Mutating a nanobody against a SnoaL-like polyketide cyclase

The target is a SnoaL-like polyketide cyclase from Bacteroidales.

Target sequence: MNTNRQLIEQFLQFINTGDAAIGKPIISDDVIFYAPTSPEPMKGFEGYMGVLAMMRGAMPDIQWKIEETISEGDKILVRYTMTGTQTQPLMGMPATGKKICVTAMNIYEFKDGKIIREHGLPDMFSLLMQLGVIPAPGQ

Starting nanobody, the first template: QVQLVESGGGLVQAGDSLRLSCAASGRTDGLHQVGWFRQAPGKERERVASIYASPDIADYADSVKGRFTISRDNAKRTLYLQMNTLKPEDTAVYYCAAADFGAEVYWGQGTQVTVSS

Backbone model:
Amino acid sequence: MNTNRQLIEQFLQFINTGDAAIGKPIISDDVIFYAPTSPEPMKGFEGYMGVLAMMRGAMPDIQWKIEETISEGDKILVRYTMTGTQTQPLMGMPATGKKICVTAMNIYEFKDGKIIREHGLPDMFSLLMQLGVIPAPGQ
Amino acid sequence: QVQLVESGGGLVQAGDSLRLSCAASGRTDGLHQVGWFRQAPGKERERVASIYASPDIADYADSVKGRFTISRDNAKRTLYLQMNTLKPEDTAVYYCAAADFGAEVYWGQGTQVTVSS
Repeated sequence: MNTNRQLIEQFLQFINTGDAAIGKPIISDDVIFYAPTSPEPMKGFEGYMGVLAMMRGAMPDIQWKIEETISEGDKILVRYTMTGTQTQPLMGMPATGKKICVTAMNIYEFKDGKIIREHGLPDMFSLLMQLGVIPAPGQ
Repeated sequence: QVQLVESGGGLVQAGDSLRLSCAASGRTDGLHQVGWFRQAPGKERERVASIYASPDIADYADSVKGRFTISRDNAKRTLYLQMNTLKPEDTAVYYCAAADFGAEVYWGQGTQVTVSS
């Protein structure tokens, strides 16, 4: 059985490629996840693939890089740098053609060699400012 | 729709402390991230501090780390910025901001902070 850290390394390969064959063995069919697309938690590997496909579709060159991890029990906090170029619409924002480099913090919970929960915390202020969609007051 | 109103700005001496408050009203249950920005004369607006709606993870600009603390009181729908050891370079208009899950950003009107040497 892989260690939780080894599962995170494989998960990174999964999100950086979008290859379901990499992610499916390490993610619970009933995974619970929180994403910036909804205040309600979402469930299921297929739902997770949908959110990932939306992100990778809007930014085909999107990449996550692990900057640090903090582990405690069955949880790992991962701090990522997320880079990409927005060439298609994303979350109601028109394609901007702009490059981003933003921090995201994700908390993962593990059980029986699989990810069972993810709470994603992208830095939305940085993302929106870099995409040019946060105007200055009075502009 | 979310409305944000800042208060607590003013004129102070270098080394003093101030606490800014931001009262939120409207549909605040859809907010993802809230924070404080500032804009000094002739400069671009910069983030000072921000905190996620859940969990309470805060982030700070390097220039204010160790001096400023962001916090919130969910029962009062209020965001705070405690500013200690103020410097003249902290002089700016300070804005409260909130981002919702629909990629909408809400801004307050701003409150002036002036730190004299």

All structures and binding outcomes here are predicted by computation, not measured.

Trial 1. What does H32Y/Q33E do in the binder's CDR1?

Result: The variant ranks far lower, with no reliably modelled complex. In the template, H32 hydrogen-bonds to the backbone of target P122, and Q33 to target D123 and the backbone of M124 and F125. Glutamate may be repelled by D123, though its effect is not isolated.

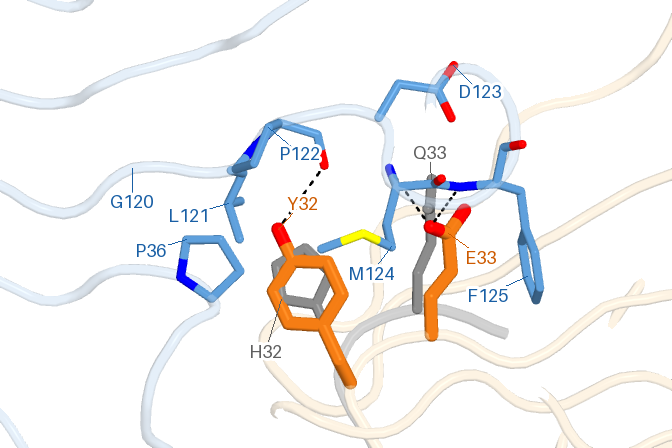
H32Y/Q33E near target P122, D123 and F125, with old side chains gray, new ones orange and target residues blue. Only one of the repeated predictions is pictured each time, with dashes for its possible hydrogen bonds; the text counts only contacts that most of the models share.

Trial 2. How does S50V/S54L/G102H fare across CDR2 and CDR3?

Result: It ranks far lower and cannot be placed with confidence. Template S50 lies against target F125, the S54 backbone bonds to target H119, and G102 grazes target M91. Crowding is possible, but no single mutation can be blamed.

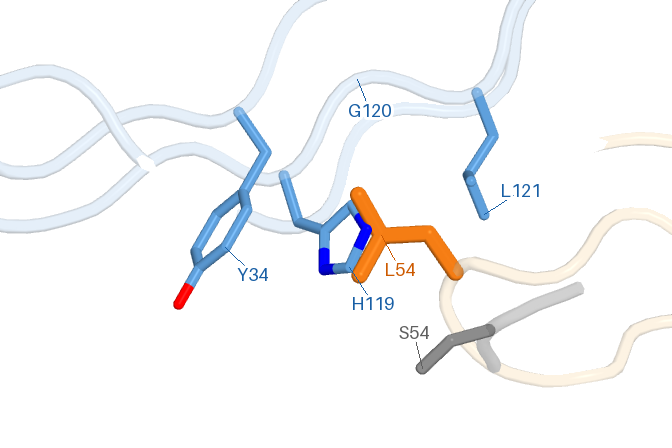
S54L overlaid on the template's pose, near target H119 and L121.

Trial 3. What follows from Y52N/A98N in the same loops?

Result: The rank is essentially unchanged, and the template stays. Binder Y52 hydrogen-bonds to the target backbone from L121 to D123, whereas N52 bonds at G120. Binder position 98 still only brushes target F125. A new bond from binder D56 to target H119 may help offset losses at binder H32 and Q33.

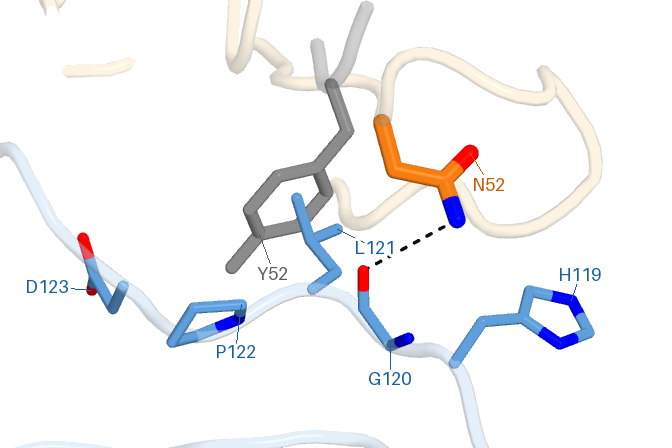
Y52N beside target G120, L121 and P122.

Trial 4. What happens with G35Y/Y52L/P55F in CDR1 and CDR2?

Result: The design ranks far lower, its placement uncertain. Leucine cannot make Y52's side-chain hydrogen bonds to the target backbone. The new rings may also crowd target F125, near binder position 35, or target L121, beside binder position 55.

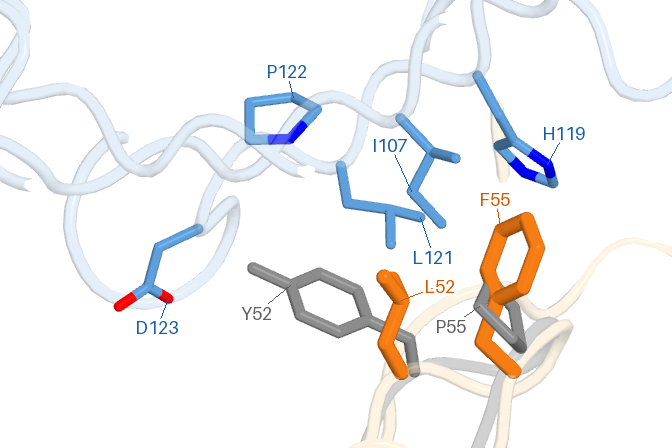
Y52L/P55F overlaid on the template's pose, near target L121 and P122.

Trial 5. How does P55V/F101L, in CDR2 and CDR3, compare?

Result: It ranks higher and becomes the template. Valine keeps proline's nonpolar contact with target L121. Leucine retains target P39 but gives up P36 and S38, and binder Y52 loses its bond to the target D123 backbone. These contacts do not explain the gain.

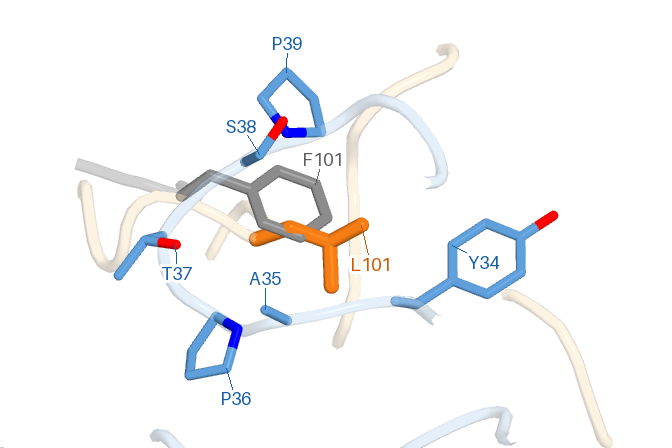
F101L beside target P36, S38 and P39.

Trial 6. What is the effect of H32V/A99Y in CDR1 and CDR3?

Result: This pair ranks lower. Binder Y99 reaches target M124 and L128 as well as F125. However, V32 loses histidine's contact with target L121 and P122, including the backbone hydrogen bond, which may outweigh the added hydrophobic contact.

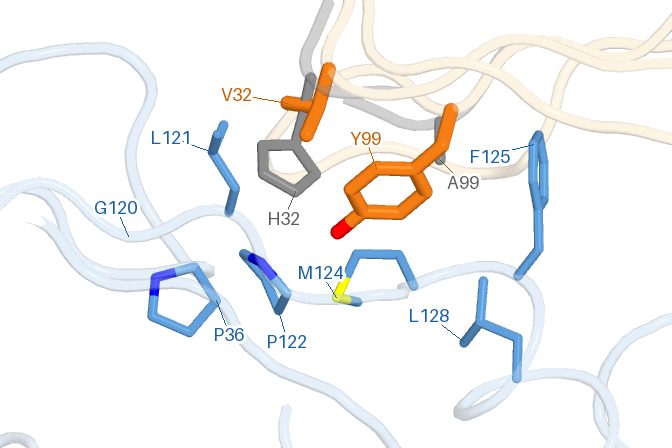
H32V/A99Y near target P122, M124, F125 and L128.

Trial 7. Where does Y52D/D59S/V105I land?

Result: It ranks far lower, and no dependable complex emerges. D59S removes a negative charge near target D123, but Y52D introduces another where the ring met target M105, L121 and P122, plausibly a poor trade. The effect of V105I, beside target I134, cannot be separated.

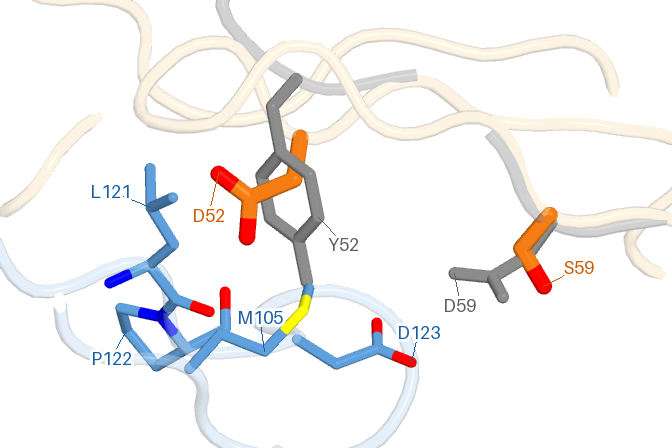
Y52D/D59S overlaid on the template's pose, near target L121 and D123.

Trial 8. What comes of Y52N/G102N?

Result: The variant ranks far lower, with no trustworthy placement. It removes the ring lying against target M105, L121 and P122, and enlarges a glycine that skims target P36. Since Y52N is tolerated in trial 3, G102N or the different surrounding sequence may be responsible.

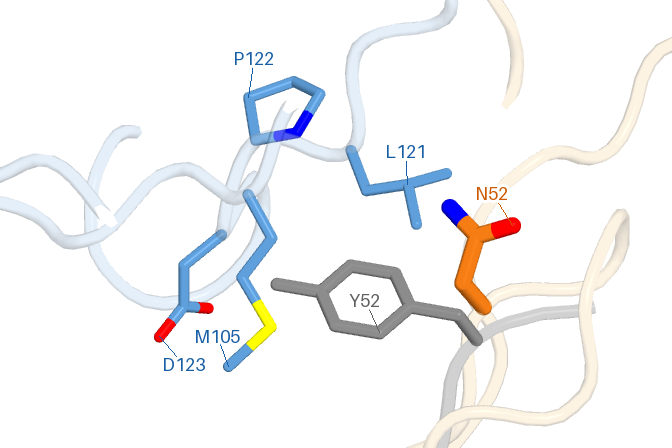
Y52N beside target M105, L121 and P122.

Trial 9. How does CDR2 respond to Y52F/S54P/I57K?

Result: The rank is far lower, and the new contacts are uncertain. Phenylalanine lacks the hydroxyl for bonding to the target L121 backbone, proline constrains the loop, and lysine brings charge to a nonpolar contact with target M105. Any of these could contribute.

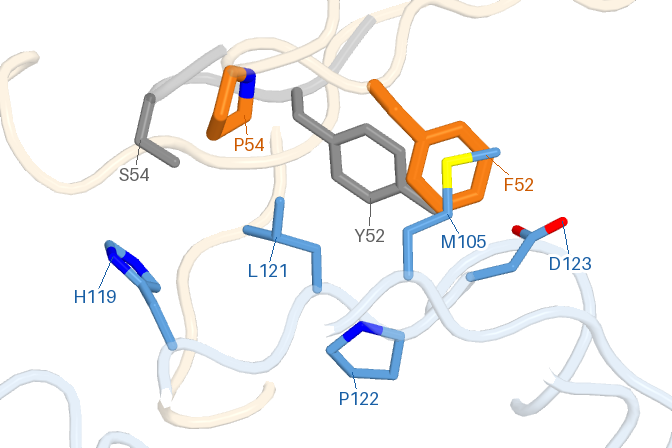
Y52F/S54P near target H119, L121 and P122.

Trial 10. What does H32Y/Y52F change?

Result: It ranks lower. Binder Y32 keeps the backbone bond to target P122 and adds contact with P36 and M124. Binder F52 still rests against target L121 and P122 but loses M105 and the L121 hydrogen bond, suggesting that the hydroxyl is useful.

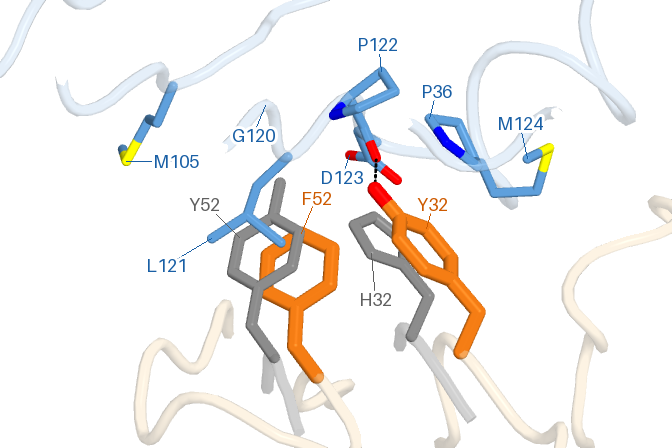
H32Y/Y52F among target P36, L121, P122 and M124.

Trial 11. How does S50Y/A97E/V105L fare in CDR2 and CDR3?

Result: This combination ranks far lower and yields no convincing complex. The binder's small S50 and A97 both meet target F125, while V105 touches target I134. A bulky ring or a buried charge probably fits poorly around F125.

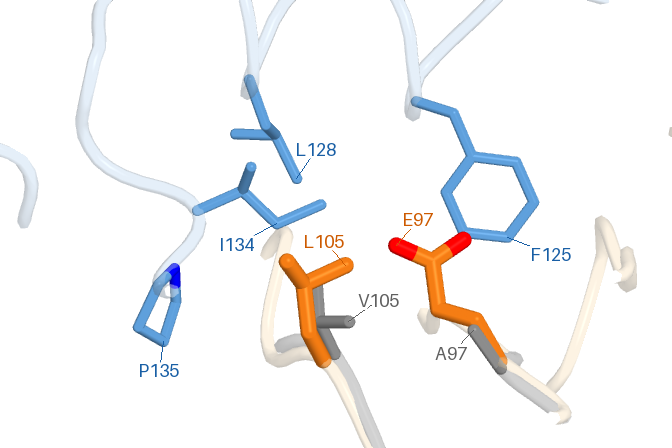
A97E/V105L overlaid on the template's pose, near target F125 and I134.

Trial 12. What happens with H32Y/V55L?

Result: The design ranks lower. Binder Y32 again adds target P36 and M124, and L55 touches target L121 as valine does. Binder Y52 loses contact with target M105, but the contacts offer no clear explanation.

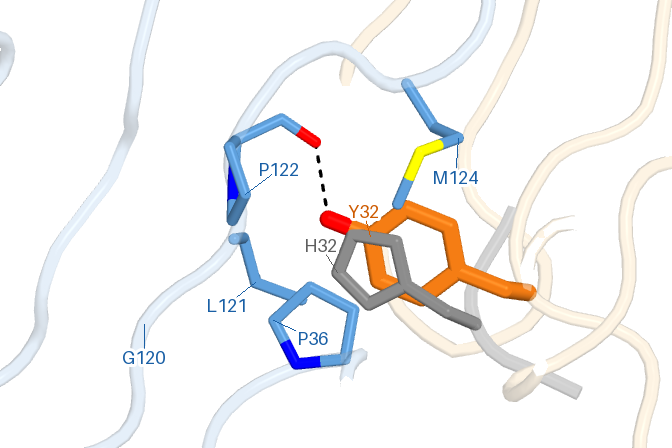
H32Y beside target P36, P122 and M124.

Trial 13. What does Y52V/I57F do in CDR2?

Result: It ranks far lower, leaving the binding geometry unresolved. Valine has neither tyrosine's reach nor its hydroxyl for the target L121 backbone. Phenylalanine may also be too bulky where binder I57 meets target M105.

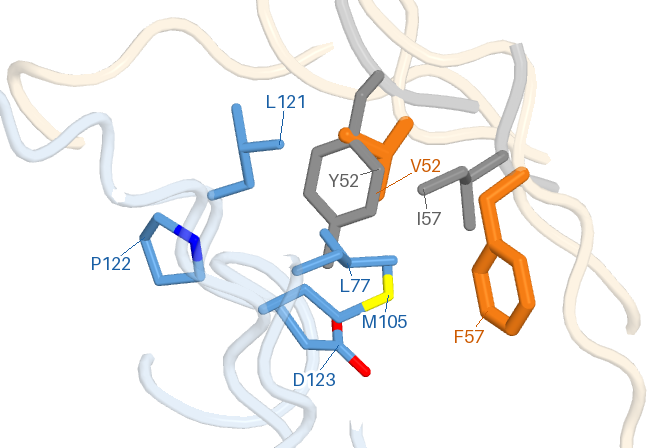
Y52V/I57F near target M105, L121 and P122.

Trial 14. How does H32Y/A99V/L101Y compare?

Result: The variant ranks higher, and all three mutations enter the template. Binder Y32 covers target P36 and M124 while keeping the P122 backbone bond. V99 meets target F125 and L128, Y101 spans target P36, S38 and P39, and binder S54 gains a hydrogen bond to target H119. Binder R47 loses its bond to target S126. Since earlier H32Y variants rank lower, the accompanying mutations probably matter.

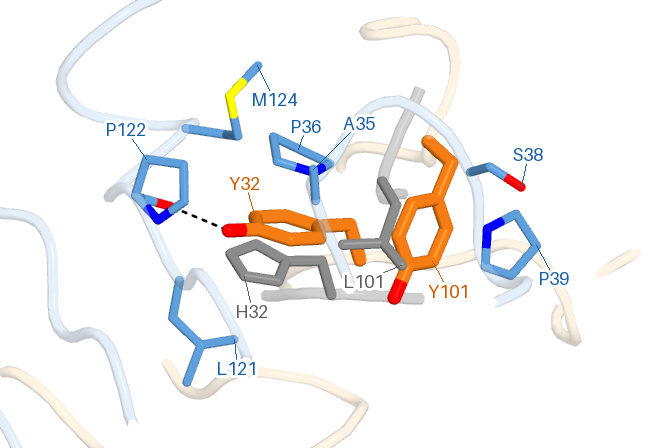
H32Y/L101Y near target P36, S38, P39 and M124.

Trial 15. What follows from Y32R/S54T?

Result: This pair ranks lower. Binder R32 still touches target P36 and M124, but its backbone hydrogen bond moves from P122 to P36. Binder T54 loses serine's bond to target H119 and only grazes L121. Either change could account for the drop.

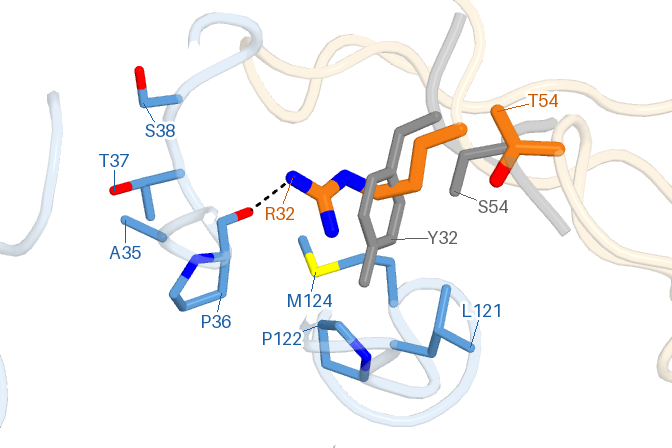
Y32R/S54T near target P36, L121 and M124.

Trial 16. Where does S54R/A103P land?

Result: It ranks higher and becomes the template. Binder R54 trades the bond to target H119 for contact with P39 and a hydrogen bond to its backbone. Binder P103 settles against target M91, M124 and L128, which alanine scarcely reaches. Arginine's length and proline's rigid, nonpolar ring may both help.

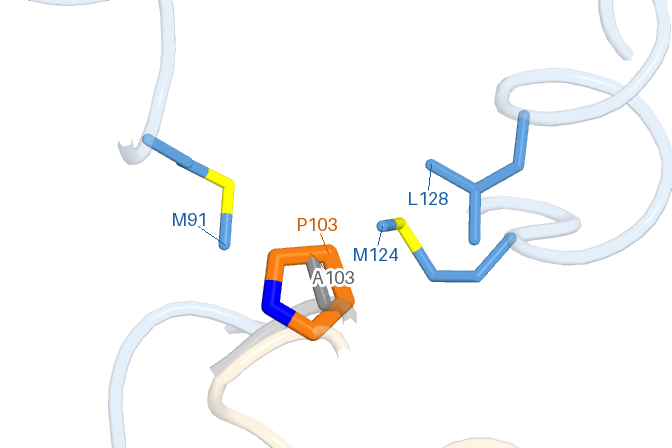
A103P beside target M91, M124 and L128.

Trial 17. What is the effect of Y52T/V99S?

Result: The design ranks far lower. Binder T52 loses the backbone bond to target L121 and the contact with P122. Binder S99 still meets target F125 but is more polar, and binder P103 loses target M124 and L128. Both loops appear to fit less closely.

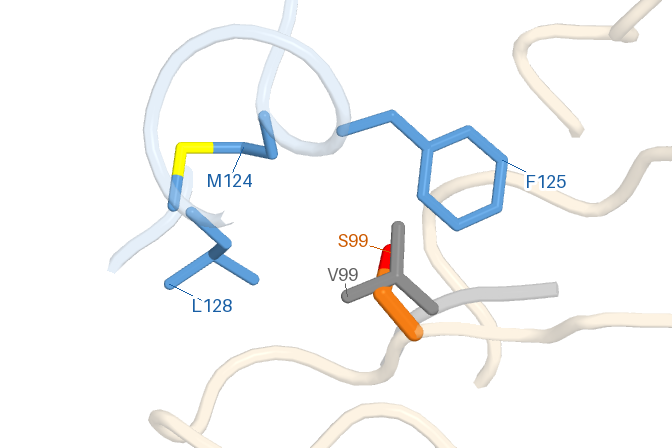
V99S beside target M124, F125 and L128.

The best design is the template from trial 16, carrying H32Y/S54R/P55V/A99V/F101Y/A103P. It ranks far higher than the start, and its interface is confidently predicted.

Final sequence: QVQLVESGGGLVQAGDSLRLSCAASGRTDGLYQVGWFRQAPGKERERVASIYARVDIADYADSVKGRFTISRDNAKRTLYLQMNTLKPEDTAVYYCAAVDYGPEVYWGQGTQVTVSS

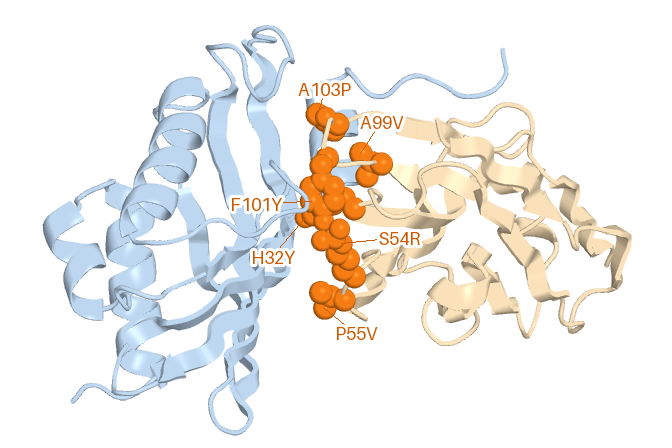
The final complex, with the target pale blue, the binder pale orange and side chains that differ from the start as orange spheres.

The predictions favor a binder that grips the target stretch from L121 to F125. Binder Y32, Q33 and Y52 hydrogen-bond to its backbone, and binder R47 forms a salt bridge with target D123. Target F125 sits among binder F37 and the compact S50, A97 and V99.

Around this core, the favored design offers nonpolar side chains: V55 for target L121, I57 for target M105, P103 for target M91, M124 and L128, and V105 and W107 for target I134. The binder's long R54 and aromatic Y101 reach the target loop around P39. Because mutations come in groups, each individual preference remains an inference.

The predictions argue against acidic residues at binder positions 33 and 52, and against a large ring at 50 or a charge at 97 beside target F125. They also favor keeping binder Y52: one variant with asparagine there holds level, but every other design that replaces it ranks lower.